The starting design is a 116-residue nanobody that sits against the strands of bacterial large ribosomal subunit protein bL21. All structures and binding outcomes here are computed, not measured.

Target sequence: MAYAIFEDSGTQFKVEPGDVLEVDLRPVAEGTDTITFDKVLLISGDAGVKIGQPLVSGATVTAKLLGQIKDDKIFVERFTRRKGFHRRVGHRQKYLAIKIEAING

Starting binder: QVQLVESGGGLVRTGGSLRLSCAASGSGAYITIAKWYRQAPGLQREWIATINNGGDVTYASSVEGRFTGSRENEETVYLYLNNLEPEDTAVYYCEVINLREKRDYWGQGTQVTVSS

Predicted starting complex, target first:
Amino acid sequence: MAYAIFEDSGTQFKVEPGDVLEVDLRPVAEGTDTITFDKVLLISGDAGVKIGQPLVSGATVTAKLLGQIKDDKIFVERFTRRKGFHRRVGHRQKYLAIKIEAING
Amino acid sequence: QVQLVESGGGLVRTGGSLRLSCAASGSGAYITIAKWYRQAPGLQREWIATINNGGDVTYASSVEGRFTGSRENEETVYLYLNNLEPEDTAVYYCEVINLREKRDYWGQGTQVTVSS
Repeated sequence: MAYAIFEDSGTQFKVEPGDVLEVDLRPVAEGTDTITFDKVLLISGDAGVKIGQPLVSGATVTAKLLGQIKDDKIFVERFTRRKGFHRRVGHRQKYLAIKIEAING
Repeated sequence: QVQLVESGGGLVRTGGSLRLSCAASGSGAYITIAKWYRQAPGLQREWIATINNGGDVTYASSVEGRFTGSRENEETVYLYLNNLEPEDTAVYYCEVINLREKRDYWGQGTQVTVSS
């Protein structure tokens, strides 16, 4: 059973082909159907384990782009300075849903 | 177990219209993202439209302006097919992404046949 650990946007993901997950939003070219992750930290498969130092050289994880997801958060932060009042409103979190297609390396 | 059923296909004349539905049912049914595809015999499956969890819809250029996707609720989406032509003849599929369960589902498809 093959799996990989890759890093994206400061987060590590343990994945197998077929896994569905969310990653941070990023610019994608029009018509893009596939995303490739090249910060692979570890690959485990039938032939053993490859451990990166810090990255496994030449390894990638490819995924199908499923679509953009919106998640809303509101952050309210009181401002207590003498001069005024500030209210920090949380911004919407946006993610990409992906499906892992292949672990290469 | 979640089951996904496309329906609404049929035989229509050129210029006609159909409404396809994609319904998720069963324990845990939930549509985060729905994607519509079609496949004519002997051809590769073609992506047509994506409906996200906010109700935003994007379309392939081949159908933009003629097809309209919409979200009815968390378990059902529609695809309205307008101004149909014989080249729209295909089996239409719905892929549903359920991020609560972290997986996707495919339906069996619904046949659309457009006659001259």

Numbering runs sequentially along each chain, not by an antibody scheme. The binder's I33, I97 and L99 cover a hydrophobic patch around target L66 and I69. Nearby, binder K35, N52 and N53 hydrogen-bond to the target backbone, while binder D56, E95 and D104 form salt bridges with target K70, K64 and K99, respectively. This design is the initial running best.

In CDR3, L99 rests on target E22 and I69, and R103 grazes target V20. Does L99E+R103K make the association less stable?

Result: Yes, it is predicted to be less stable. No reliable pose emerges, but glutamate plausibly suits neither the target's nonpolar I69 nor its acidic E22.

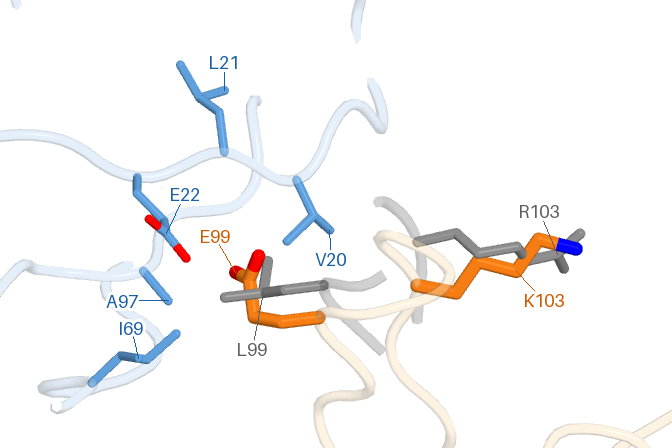
L99E+R103K near target V20, E22 and I69, with old side chains gray, new ones orange and target residues blue. Each close-up shows one of several predicted models, with close polar atoms joined by dashes; the text goes by what most predictions agree on, which may be fewer bonds.

Binder N52 bonds to the backbone of target Q68, and binder D104 pairs with target K99. Would N52S+D104E be a stronger or a weaker candidate?

Result: Weaker, by prediction. Its placement is uncertain. Both substitutions alter the reach of a polar group, and either could be responsible.

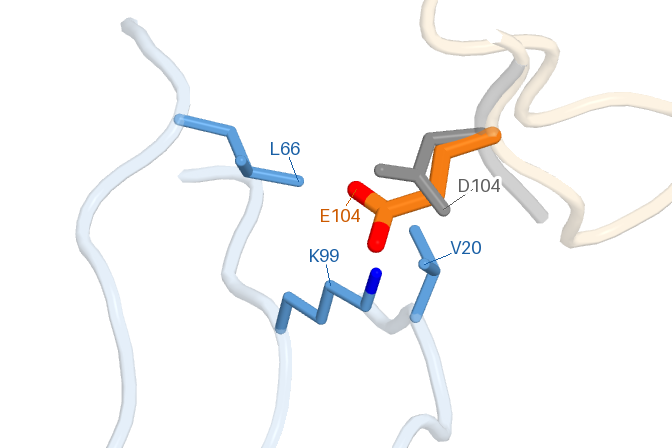
D104E laid onto the earlier pose, near target V20, L66 and K99.

Binder K35 lies against target L66 and bonds to its backbone, while binder N52 bonds to that of target Q68. Is K35M+N52R worth pursuing?

Result: No, it is predicted to bind far worse, with no dependable pose. Methionine cannot donate lysine's hydrogen bond, and arginine may be too long to replace asparagine.

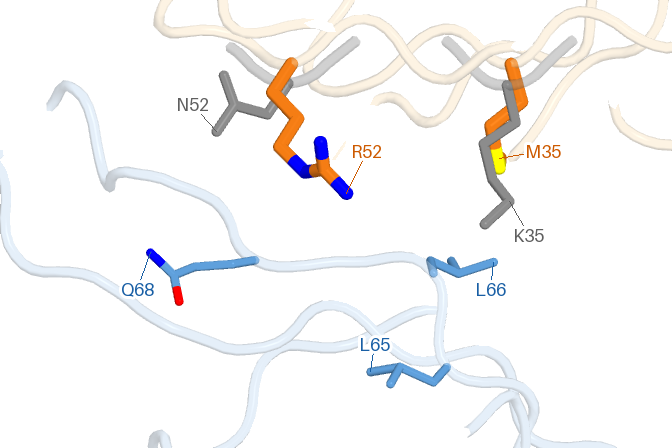
K35M+N52R near target L65, L66 and Q68.

Binder I33 covers target L66, G67 and I69, while binder D56 and E95 pair with target K70 and K64. After I33P+D56I+E95R, does the nanobody bind more or less avidly?

Result: Far less avidly, the prediction suggests. The new contacts cannot be placed. Proline may distort CDR1, and two salt-bridging acids disappear, one replaced by a charge that could repel target K64.

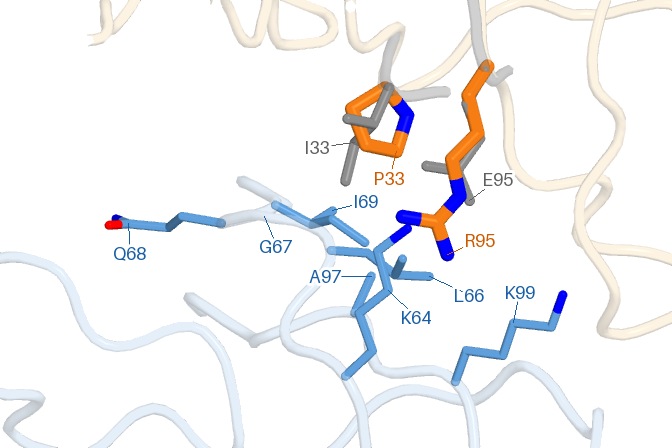
I33P+E95R laid onto the earlier pose, near target K64, L66 and I69.

Consider D56F+I97R, which replaces the acid facing target K70 and the CDR3 side chain resting on target L66. Does it raise, lower or preserve binding?

Result: It sharply lowers predicted binding and leaves the pose unresolved. A charge against the hydrophobic patch is a likely cost, though the missing acid may also matter.

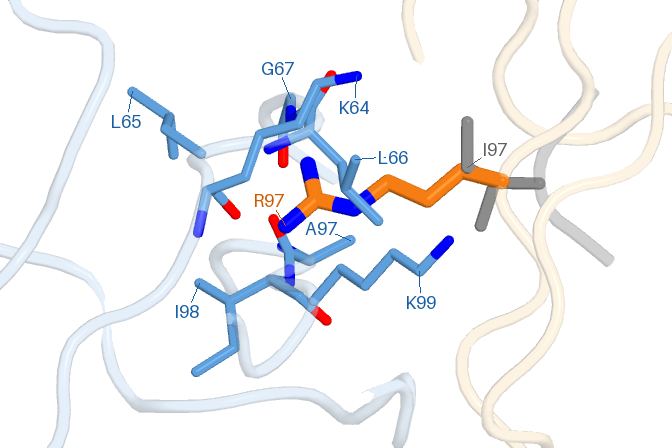
I97R laid onto the earlier pose, near target K64, L66 and K99.

Binder I97 contacts target L66, whereas binder K102 only brushes target V20. Does I97K+K102E make the association less stable?

Result: Yes, the modelled association is far less stable, with no trustworthy pose. Both candidates with a positive charge at binder position 97 fare badly, suggesting a nonpolar preference, although neither isolates it.

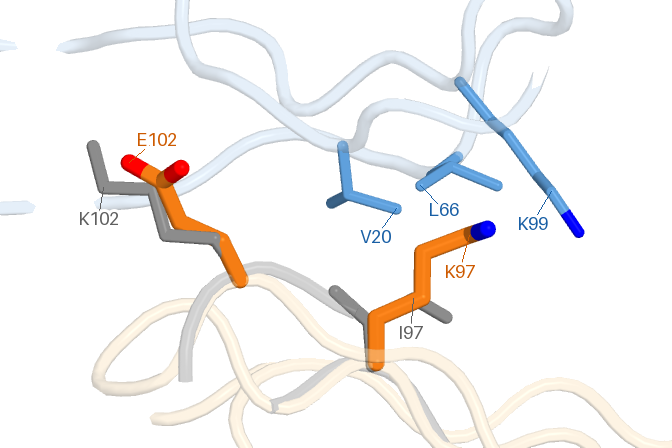
I97K+K102E laid onto the earlier pose, near target V20, L66 and K99.

G54 in CDR2 has no steady target contact, and K102 in CDR3 scarcely reaches target V20. Would G54Y+K102R be a stronger or a weaker candidate?

Result: Stronger, as computed, and it becomes the running best. Binder Y54 leans on target K70. Binder R102 forms a salt bridge with target D19, a hydrogen bond to the backbone of target K14, and a backbone-to-backbone bond with target V20. Binder L99 trades target E22 for V20 and L21, while binder Y37 and N52 lose their hydrogen bonds. The added contacts on two loops probably outweigh those losses.

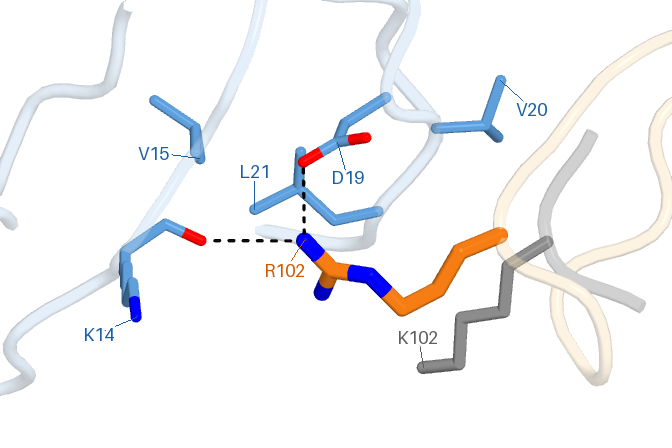
K102R near target K14, D19 and V20.

Binder T32 and T50 lightly touch target I69 and L66, respectively, and binder Y54 lies on target K70. Is T32M+T50S+Y54L worth pursuing?

Result: No, it is expected to bind far worse. Binder S50 has no steady contact, yet M32 packs against target I69, and L54 against target Q68, I69, K70 and K94. These contacts do not explain the drop.

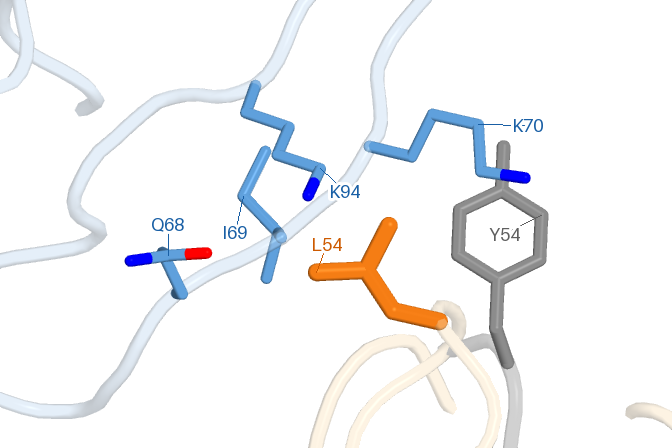
Y54L near target Q68, I69, K70 and K94, with the old binder laid onto the new pose.

Binder R102 engages target K14, D19 and V20, and binder D104 holds target K99. After R102K+D104E, does the nanobody bind more or less avidly?

Result: Less avidly, in the model. The pose shifts, with binder K102 merely resting on target V20 and binder E104 bridging target K64 and K99. Binder L99 leaves target V20 and L21, so the extra salt bridge may not repay the rearrangement.

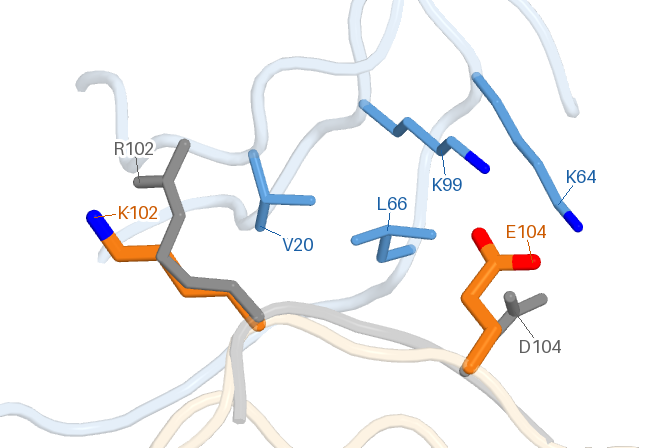
R102K+D104E near target V20, K64 and K99, with the old binder laid onto the new pose.

Consider R102M+D104Y, which removes the same two charges, paired with target D19 and K99. Does it raise, lower or preserve binding?

Result: It greatly lowers computed binding. The pose moves again. Binder M102 lies on target V20, while Y104 only skims target V20, L66 and K99. Losing the salt bridge to target K99 plausibly contributes.

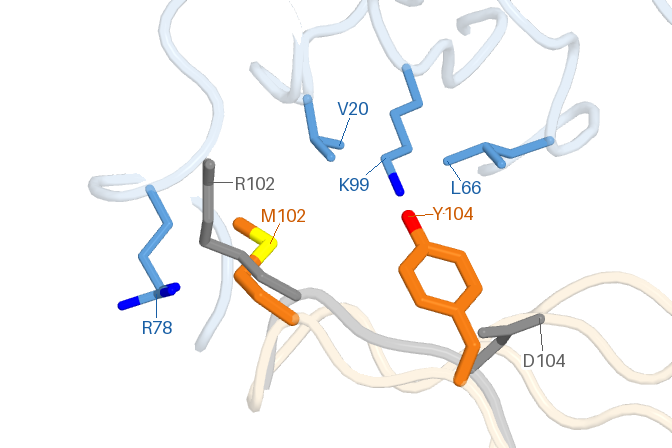
R102M+D104Y near target V20, L66 and K99, with the old binder laid onto the new pose.

Binder N53 touches target I69 and bonds to the backbone of target K70. Binder L99 covers target V20, L21 and I69, and binder R102 engages target K14, D19 and V20. Does N53S+L99F+R102F make the association less stable?

Result: Yes, predicted stability falls steeply, and no clear pose remains. Serine may be too short for the backbone bond, and a rigid ring may fit poorly at binder position 99.

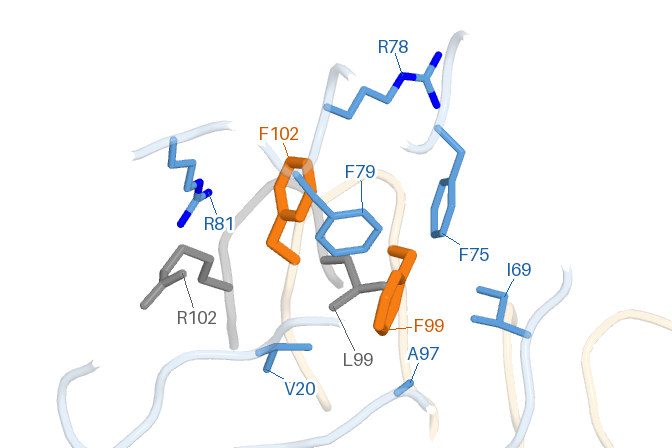
L99F+R102F with target V20, I69, F75 and F79.

Binder I33 now rests on target G67 and I69, and binder I97 on target L66. Would I33L+I97V be a stronger or a weaker candidate?

Result: Stronger, by prediction, and both substitutions join the running best. Binder L33 and V97 keep the same partners, and binder D104 adds contact with target V20. A subtly better fit is possible, but the contacts reveal little.

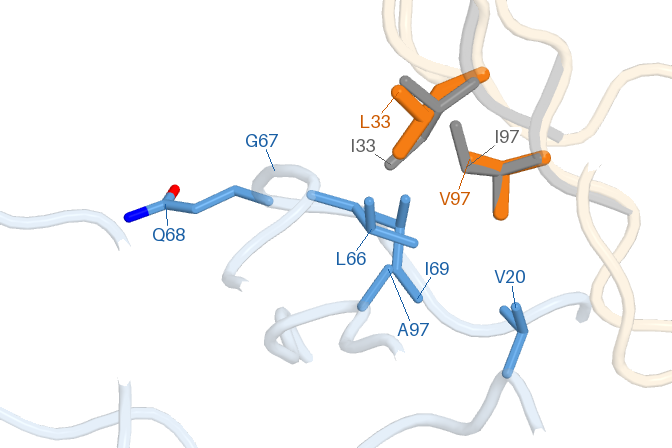
I33L+I97V near target L66, G67 and I69.

Binder L33 sits on target G67 and I69, while binder R103 grazes target V20. Is L33I+R103N worth pursuing?

Result: No, its modelled binding is worse. Both positions keep their contacts, but binder L99 moves from target V20 and L21 to E22 and A97, and binder R102 loses its backbone bond to target V20. Either substitution might be nudging CDR3.

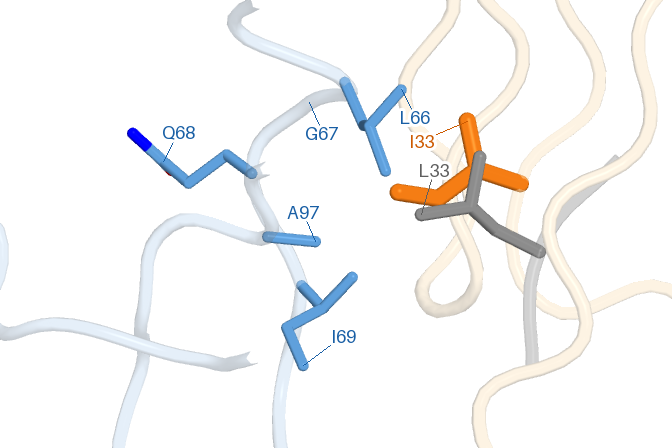
L33I near target L66, G67 and I69.

Binder N53 meets target I69 and the K70 backbone, and binder R103 brushes target V20. After N53T+R103Y, does the nanobody bind more or less avidly?

Result: Much less avidly, as computed. Binder Y103 remains peripheral, while T53 loses the backbone bond and only skims target I69 and D72. Binder Y54 loses contacts it has in the running best with target Q68, I69 and K94. Although binder D56 gains a salt bridge with target K70, CDR2 seems less well seated.

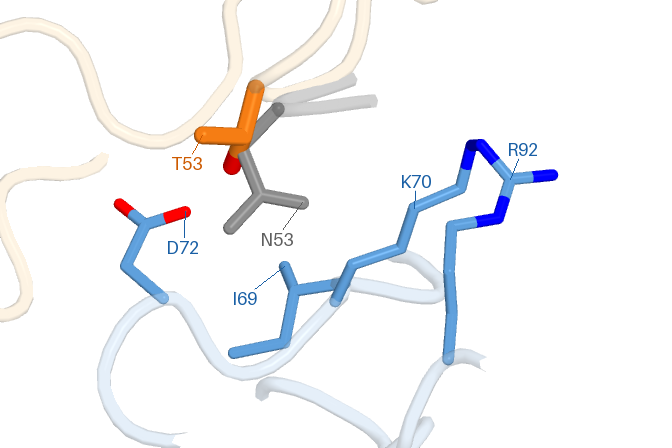
N53T near target I69, K70 and D72.

Binder Y54 bonds to target Q68 and lies against I69, K70 and K94. Binder L99 covers target V20, L21 and I69, and binder R102 holds target K14, D19 and V20. Consider Y54M+L99M+R102Y. Does it raise, lower or preserve binding?

Result: It raises predicted binding and becomes the running best. Binder M54 fits against target Q68, I69, K70 and K94, binder M99 adds target E22 to leucine's partners, and binder N52 regains its backbone bond to target Q68. Binder Y102 only grazes target V20, L21 and E22. The flexible methionines may pack well enough to offset arginine's lost bonds, though no substitution is tested alone.

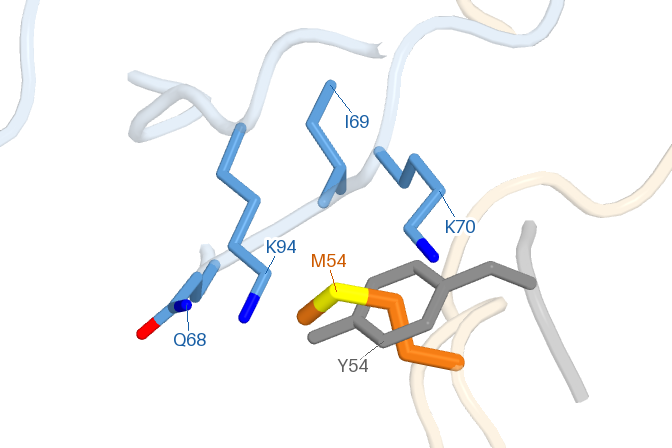
Y54M near target Q68, I69, K70 and K94.

Binder L33 now spans target L66, G67 and I69, and binder N53 still meets target I69 and the K70 backbone. Does L33I+N53D make the association less stable?

Result: Yes, it is expected to be less stable. Binder D53 keeps those contacts and adds a bond to the backbone of target D71, but binder I33 reaches only target G67. Binder N52 loses its hydrogen bond, and binder M54 leaves target Q68 and I69. The reduced packing probably outweighs the added bond.

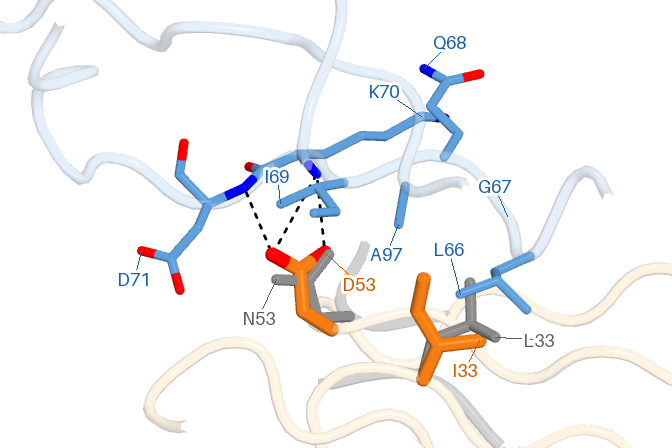
L33I+N53D near target G67, I69, K70 and D71.

The overall best design carries I33L+G54M+I97V+L99M+K102Y relative to the start. It is predicted to bind far better, with a confidently modelled interface.

Final binder: QVQLVESGGGLVRTGGSLRLSCAASGSGAYITLAKWYRQAPGLQREWIATINNMGDVTYASSVEGRFTGSRENEETVYLYLNNLEPEDTAVYYCEVVNMREYRDYWGQGTQVTVSS

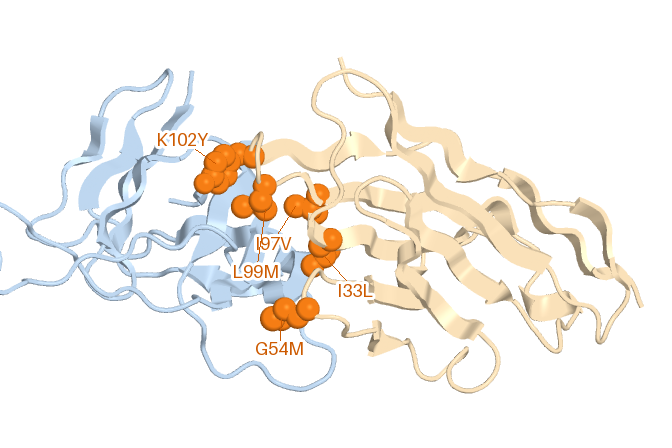
The final complex, with the target pale blue, the binder pale orange and side chains that differ from the start as orange spheres.

The predictions favor nonpolar, nonaromatic side chains over the target's V20, L66 and I69: leucine at binder position 33, valine at 97 and methionine at 99. They also favor filling binder position 54, where methionine reaches target Q68 through K70 and K94. Around this core, they favor keeping binder K35, N52 and N53 for hydrogen bonds to the target backbone, binder Y37 and E95 for target K64, and binder D104 for target K99. Binder position 102 appears in improved designs as either arginine or tyrosine.

They disfavor charges at binder positions 97 and 99, replacement of the acids at 95 and 104, and even conservative changes to the asparagines at 52 and 53. Every candidate combines substitutions, so each of these preferences remains an inference.